Student: What is the target, and where does the binder sit?

Tutor: It is a TOBE domain protein from Mycobacterium, possibly a single domain of it. A nanobody is modelled against a patch of its strands and loops. Every structure and binding outcome here is a computed prediction, not a measurement.

Student: The target sequence is: MAGFIGSPAMNLFTLPLVDSAVSLGDWPVAVPREIAGAAGEVVVGVRPEHFEVGGLGVEMEVDVVEELGADAYLYGRITGSGKVIDAPIVARADGRNPPARGSRVRLHPEPGHVHFFGVDGRRLC

The starting nanobody is: QVQLVESGGGLVQAGGSLRLSCAASGSISNALIIGWYRQAPGKQRELVAAIPRGGRTQYADSVKGRFTLSRDNAKNTVYLQMNSLKPEDTAVYYCNVLQYENYWGQGTQVTVSS

This is the structural model for those sequences.
């Protein structure tokens, strides 16, 4: 095994901080007040299993589906408006009926499962 | 601090309609996201309808065409109109307002009988 065991690594997005939030595509993500006054950009982390895949959130084009029994991992790109276009994203979906390769889905971070880092790599919370 | 109080839940037969209301104790006009979650017994809470600031209202695939989210900023109130209800819509429905903090209501029970 080539060094890692487990699920894919956390998704990391470097995003401009505007009005106490960042925008993941067209989906706003609130930034805690103690961070919001300090930086022009912030890194937002979301683990693949903490996206909810459905009809709400940022749009993703699915490039690859890795089926692992009860779970599937969707590999693709954020699509749509503006600031985060074609950014890579990985999300876990139900393995019983996963979205098809080439389809578009919407997904959003589950509340309480968003992580914030400075652009220098320091965890902010 | 914003407090949210849901109302309008109840027992309804399949195919029926309910309108949920969520009264906020303060202004919600600057919220980042206003929405409704639901949680069925033994399941994770799921987002069913939301309006992101600056964006269009979005719906979970399971409720599209049946549910309509709206708001009245003058009354600091959020609504969820639920039509063509199915037994699988049975859940506790929670109002959610995300500003710089994430505010939740106490929930209102919706039970759809077959």
């Amino acid at each position: 095994m080539a060094g890692f065991i487990g699920s894919p690594a956390m998704n990391l997005f470097t995003l401009p901080l505007v009005d106490s939030a960042v925008s993941l595509g067209d989906w706003p993500v609130a930034v805690p007040r103690e961070i919001a006054g300090a930086a022009g950009e912030v890194v937002v982390g979301v683990r693949p299993e903490h996206f909810e895949v459905g009809g709400l959130g940022v749009e993703m084009e699915v490039d690859v589906v890795e089926e692992l029994g009860a779970d599937a991992y969707l590999y693709g790109r954020i699509t749509g408006s503006g600031k985060v276009i074609d950014a890579p994203i990985v999300a876990r979906a139900d393995g019983r009926n996963p979205p098809a390769r080439g389809s578009r889905v919407r997904l959003h971070p589950e509340p309480g499962h968003v992580h914030f880092f400075g652009v220098d790599g320091r965890r902010l919370c | 601090q914003v407090q949210l109080v849901e109302s309008g839940g109840g027992l309804v037969q399949a195919g029926g309609s309910l309108r949920l209301s969520c009264a906020a104790s303060g202004s919600i006009s600057n919220a980042l996201i206003i929405g409704w979650y639901r949680q069925a017994p033994g399941k994770q809470r799921e987002l069913v309808a939301a309006i992101p600031r600056g964006g269009r209202t979005q719906y979970a695939d399971s409720v599209k065409g049946r549910f309509t989210l709206s708001r009245d900023n003058a009354k600091n109130t959020v609504y969820l109109q639920m039509n063509s209800l199915k037994p699988e819509d049975t859940a506790v429905y929670y109002c959610n307002v995300l500003q710089y903090e994430n505010y939740w209501g106490q929930g209102t029970q919706v039970t759809v009988s077959s």

How do they meet?

Tutor: With each chain numbered sequentially, binder Ile33, Leu47, Pro52 and Gln58 gather around target Trp27, while binder Leu32 and Leu98 rest against target Ala30.

Student: Does binding rise after Leu98Tyr in CDR3?

Tutor: No, predicted binding stays about flat. Tyrosine keeps the contact with target Ala30, hydrogen-bonds to its backbone and reaches Val29, without evident benefit. Leucine stays.

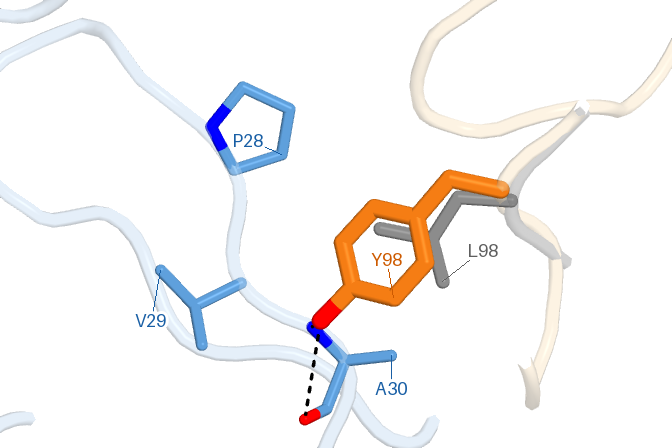
Leu98Tyr beside target Val29 and Ala30, with the old side chain gray, the new one orange and target residues blue. Each close-up shows one of several predicted models, with close polar atoms joined by dashes; only those that persist from model to model count as bonds in the text.

Student: Does Gln58Asn in CDR2 improve affinity?

Tutor: No, predicted affinity drops sharply. Glutamine lies against target Trp27, Leu56 and Arg106 and hydrogen-bonds to the Gly57 backbone. This candidate cannot be placed reliably; perhaps the shorter amide fits that spot poorly.

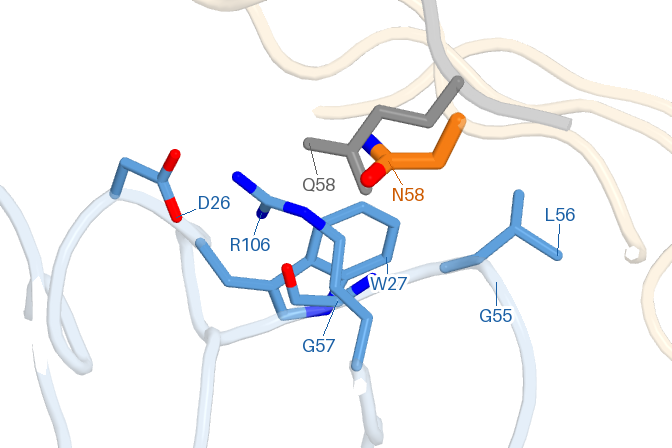
Gln58Asn overlaid on the earlier pose, near target Trp27, Leu56, Gly57 and Arg106.

Student: Does Tyr59Arg in CDR2 impair binding?

Tutor: No, it improves predicted binding and enters the working design. Both residues only graze the target loop around Gly55. The benefit may be indirect: binder Asp61 gains a backbone hydrogen bond with target Gly54, and binder Tyr100 meets target Ser20.

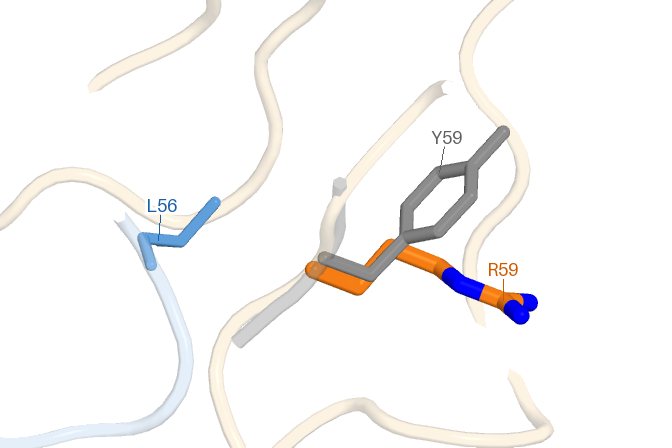
Tyr59Arg beside target Leu56.

Student: Does Pro52Asn in CDR2 lose or gain affinity?

Tutor: It loses much of its predicted affinity. Proline sits against target Trp27 and Pro28, whereas asparagine yields no dependable pose. A polar amide may suit those rings badly.

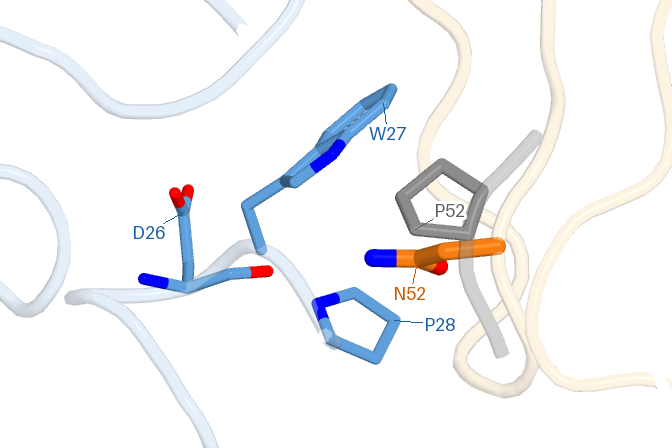
Pro52Asn overlaid on the earlier pose, near target Trp27 and Pro28.

Student: Does binding rise after Ile33Arg in CDR1?

Tutor: Yes, predicted binding rises, and the mutation is kept. Like isoleucine, arginine covers target Trp27 and Pro28, but it also hydrogen-bonds to the Pro28 backbone, a plausible source of the gain. Nearby, binder Ala50 replaces Pro52 against target Trp27.

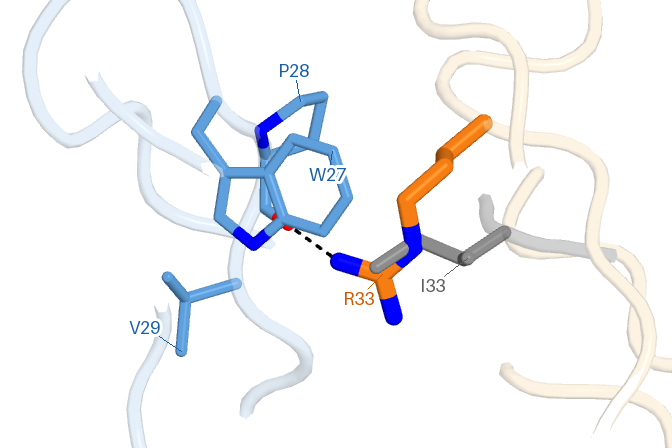
Ile33Arg beside target Trp27 and Pro28.

Student: Do Gln58Glu, Tyr100Leu and Glu101Gln together improve affinity?

Tutor: No, predicted affinity drops steeply, with no trustworthy pose. In the working design, Gln58 bonds to target Gly57, while in CDR3 Tyr100 touches target Asp19 and Glu101 forms a salt bridge with the target's own Arg33. No single mutation can be blamed.

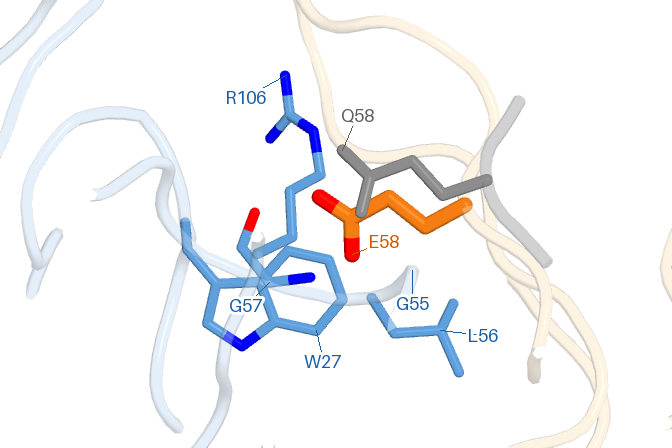
Gln58Glu overlaid on the earlier pose, near target Trp27, Gly57 and Arg106.

Student: Does Leu98Tyr impair binding in the present working design?

Tutor: Yes, predicted binding is impaired. Leucine now touches target Pro28 and Ala30; tyrosine trades Pro28 for Val29 and a bond to the Ala30 backbone. Binder Arg33 and Ala50 lose packing against target Pro28 and Trp27 respectively, which may outweigh that bond.

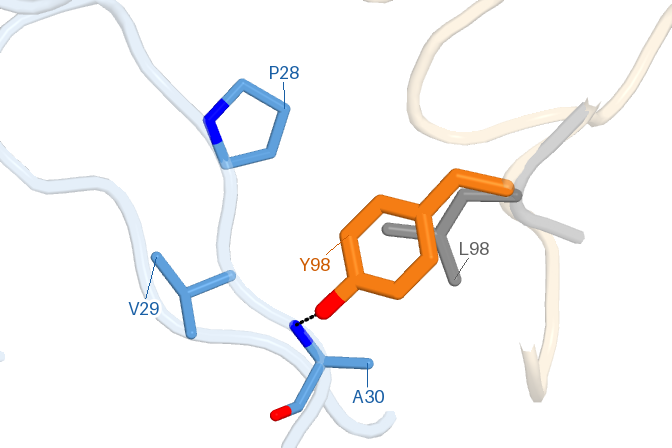
Leu98Tyr near target Pro28, Val29 and Ala30, with the old binder overlaid on the new pose.

Student: Does the candidate with Arg53Asn, Arg56Lys and Tyr100Asn lose or gain affinity?

Tutor: It gains predicted affinity, and all three carry forward. CDR2 positions 53 and 56 make no lasting target contact before or after. Asn100 keeps the backbone hydrogen bond to target Ser20 but gives up tyrosine's contact with Asp19. These contacts do not explain the gain.

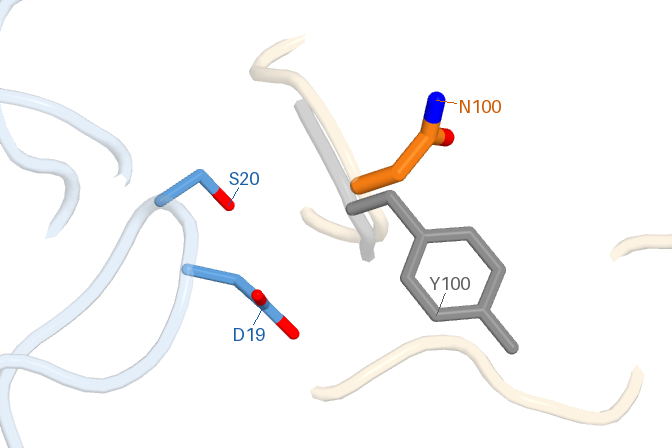
Tyr100Asn beside target Asp19 and Ser20.

Student: Does binding rise after Arg59Phe?

Tutor: No, predicted binding stays roughly level, so arginine remains. Both side chains merely brush target Gly55 and Leu56, suggesting that positive charge is not essential here.

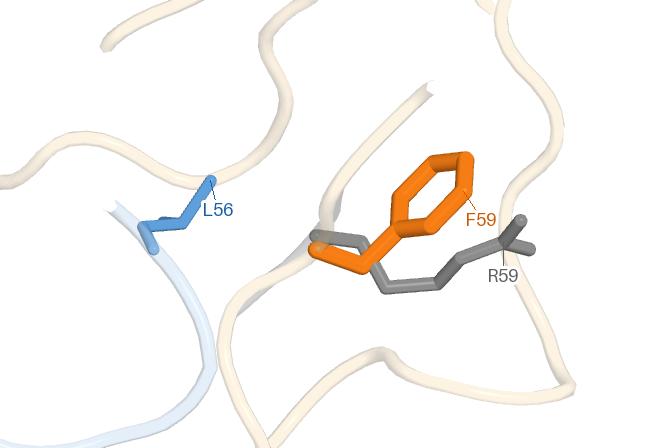
Arg59Phe beside target Leu56.

Student: Does Leu98Tyr improve affinity now that the working design has changed again?

Tutor: No, predicted affinity drops greatly. The binder shifts, and position 98 leaves target Pro28 and Ala30 for Pro111. Binder Ala50 loses target Trp27, and binder Gln58 loses target Arg106. The larger ring may be hard to accommodate in the previous pose.

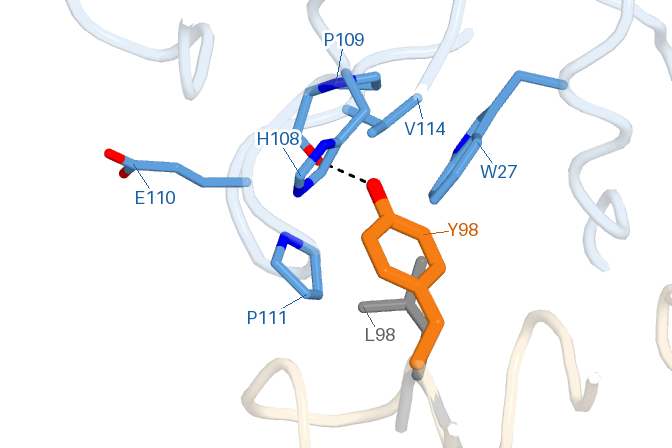
Leu98Tyr near target His108 and Pro111, with the old binder overlaid on the new pose.

Student: Do Pro52Val, Gln58Gly and Leu98Tyr together impair binding?

Tutor: No, predicted binding is left about intact, and the working design stands. In a shifted pose, Val52 meets target Pro28, which proline only skimmed, and Tyr98 bonds to the target Ala30 backbone. Gly58 gives up glutamine's packing and hydrogen bond. Gains may offset losses, but their shares cannot be separated.

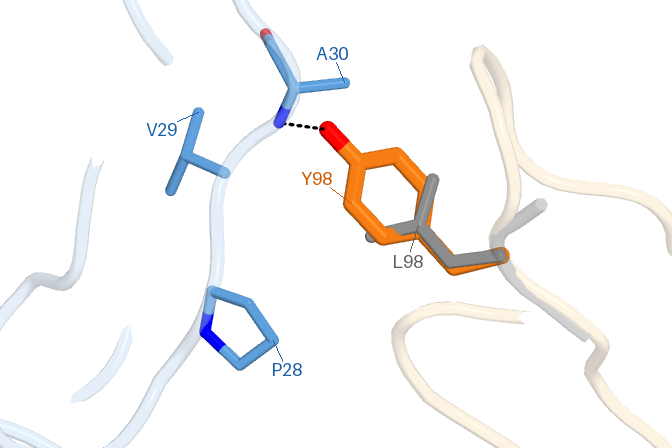
Leu98Tyr near target Val29 and Ala30, with the old binder overlaid on the new pose.

Student: Does the candidate with Arg33Tyr, Gln58Tyr and Arg59Tyr lose or gain affinity?

Tutor: It loses predicted affinity heavily and has no reliable placement. Rings replace the side chains that bond to the target backbone at Pro28 and Gly57. That is a plausible cause, though no mutation is isolated.

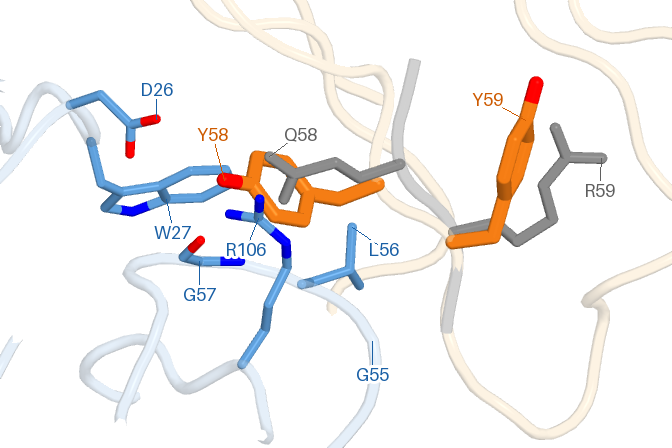
Gln58Tyr and Arg59Tyr overlaid on the earlier pose, near target Trp27, Leu56 and Gly57.

Student: Does binding rise after Glu101Tyr?

Tutor: No, predicted binding hardly moves, and glutamate stays. The salt bridge with target Arg33 gives way to packing against that residue, while binder Asn100 loses its bond to target Ser20. The ring may compensate for those losses.

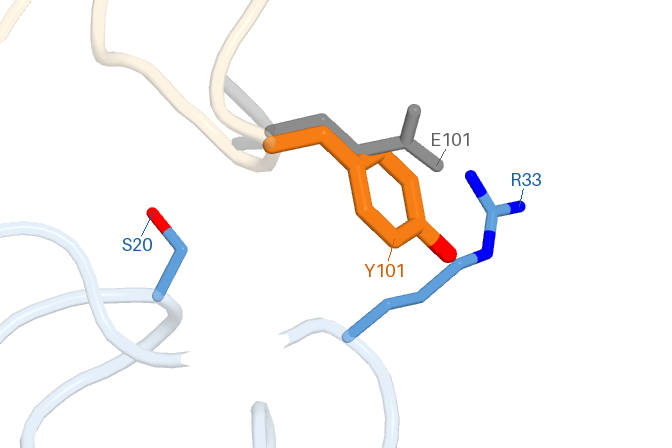
Glu101Tyr beside target Ser20 and Arg33.

Student: Does Arg33Ser in the binder improve affinity?

Tutor: No, predicted affinity falls a long way. Serine scarcely reaches target Pro28 and seems too short to reproduce arginine's backbone bond there or its cover of Trp27.

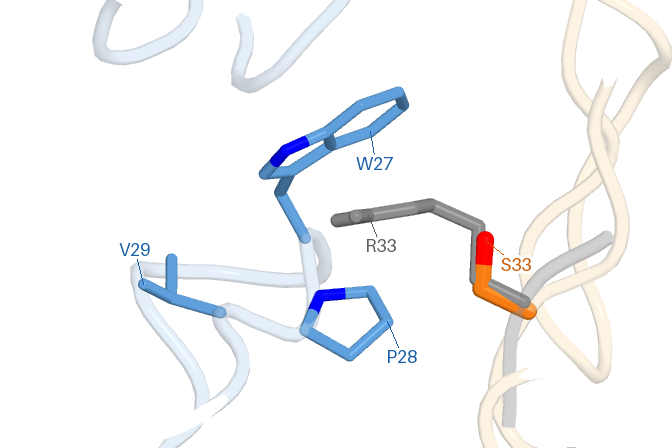
Arg33Ser beside target Trp27 and Pro28.

Student: Does Arg33His impair binding?

Tutor: Yes, predicted binding is severely impaired. Histidine still lies against target Trp27 but neither packs against Pro28 nor bonds to it. Touching Trp27 alone appears insufficient.

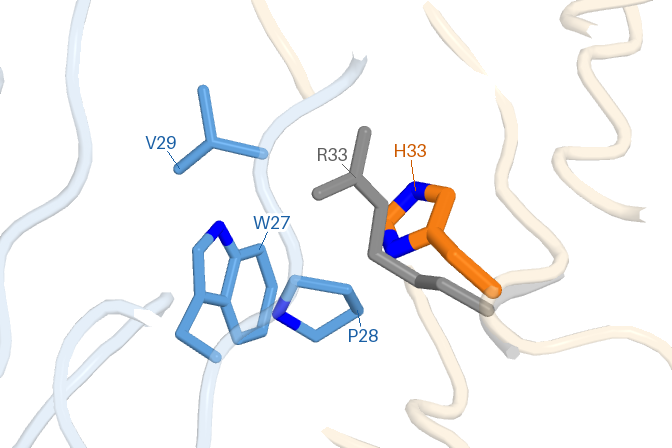
Arg33His beside target Trp27 and Pro28.

Student: Does Leu98Thr lose or gain affinity?

Tutor: It loses a great deal of predicted affinity. Leucine spans target Pro28 and Ala30, whereas threonine just grazes Ala30. Binder Arg33 also loses its packing against target Pro28. The smaller, polar side chain probably underfills this patch.

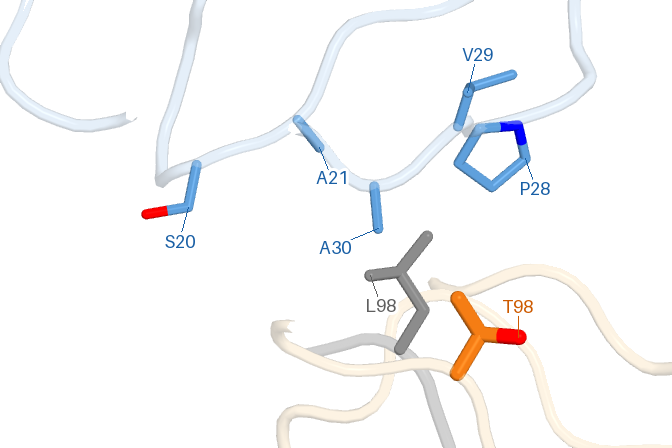
Leu98Thr beside target Pro28 and Ala30.

Student: Which candidate is best overall?

Tutor: The working design carrying Ile33Arg, Arg53Asn, Arg56Lys, Tyr59Arg and Tyr100Asn. It is predicted to bind far better than the start, with a confidently modelled interface.

Its sequence is: QVQLVESGGGLVQAGGSLRLSCAASGSISNALRIGWYRQAPGKQRELVAAIPNGGKTQRADSVKGRFTLSRDNAKNTVYLQMNSLKPEDTAVYYCNVLQNENYWGQGTQVTVSS

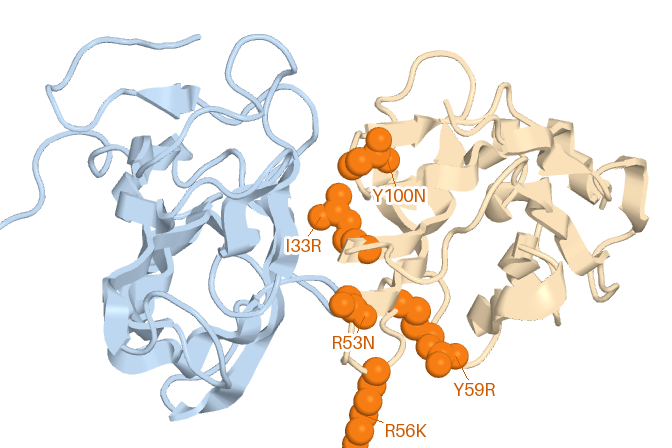
The final complex, with the target pale blue, the binder pale orange and side chains that differ from the start as orange spheres.

Student: What does this target want from a binder?

Tutor: The predictions favor covering target Trp27, Pro28, Ala30 and Leu56 while hydrogen-bonding to nearby backbone. Binder Arg33 and Gln58 do both with long, polar-tipped side chains, and Leu47, Ala50 and Leu98 add nonpolar packing. Binder positions 59 and 101 are more forgiving, accepting charged or aromatic residues.

They disfavor serine or histidine at binder position 33, asparagine at 52 or 58, and threonine at 98. Glycine at 58 is tolerated in one combination with a shifted pose. Tyrosine at 98 ranges from neutral to very harmful depending on the rest of the binder, so the predictions favor a medium-sized, nonpolar leucine there.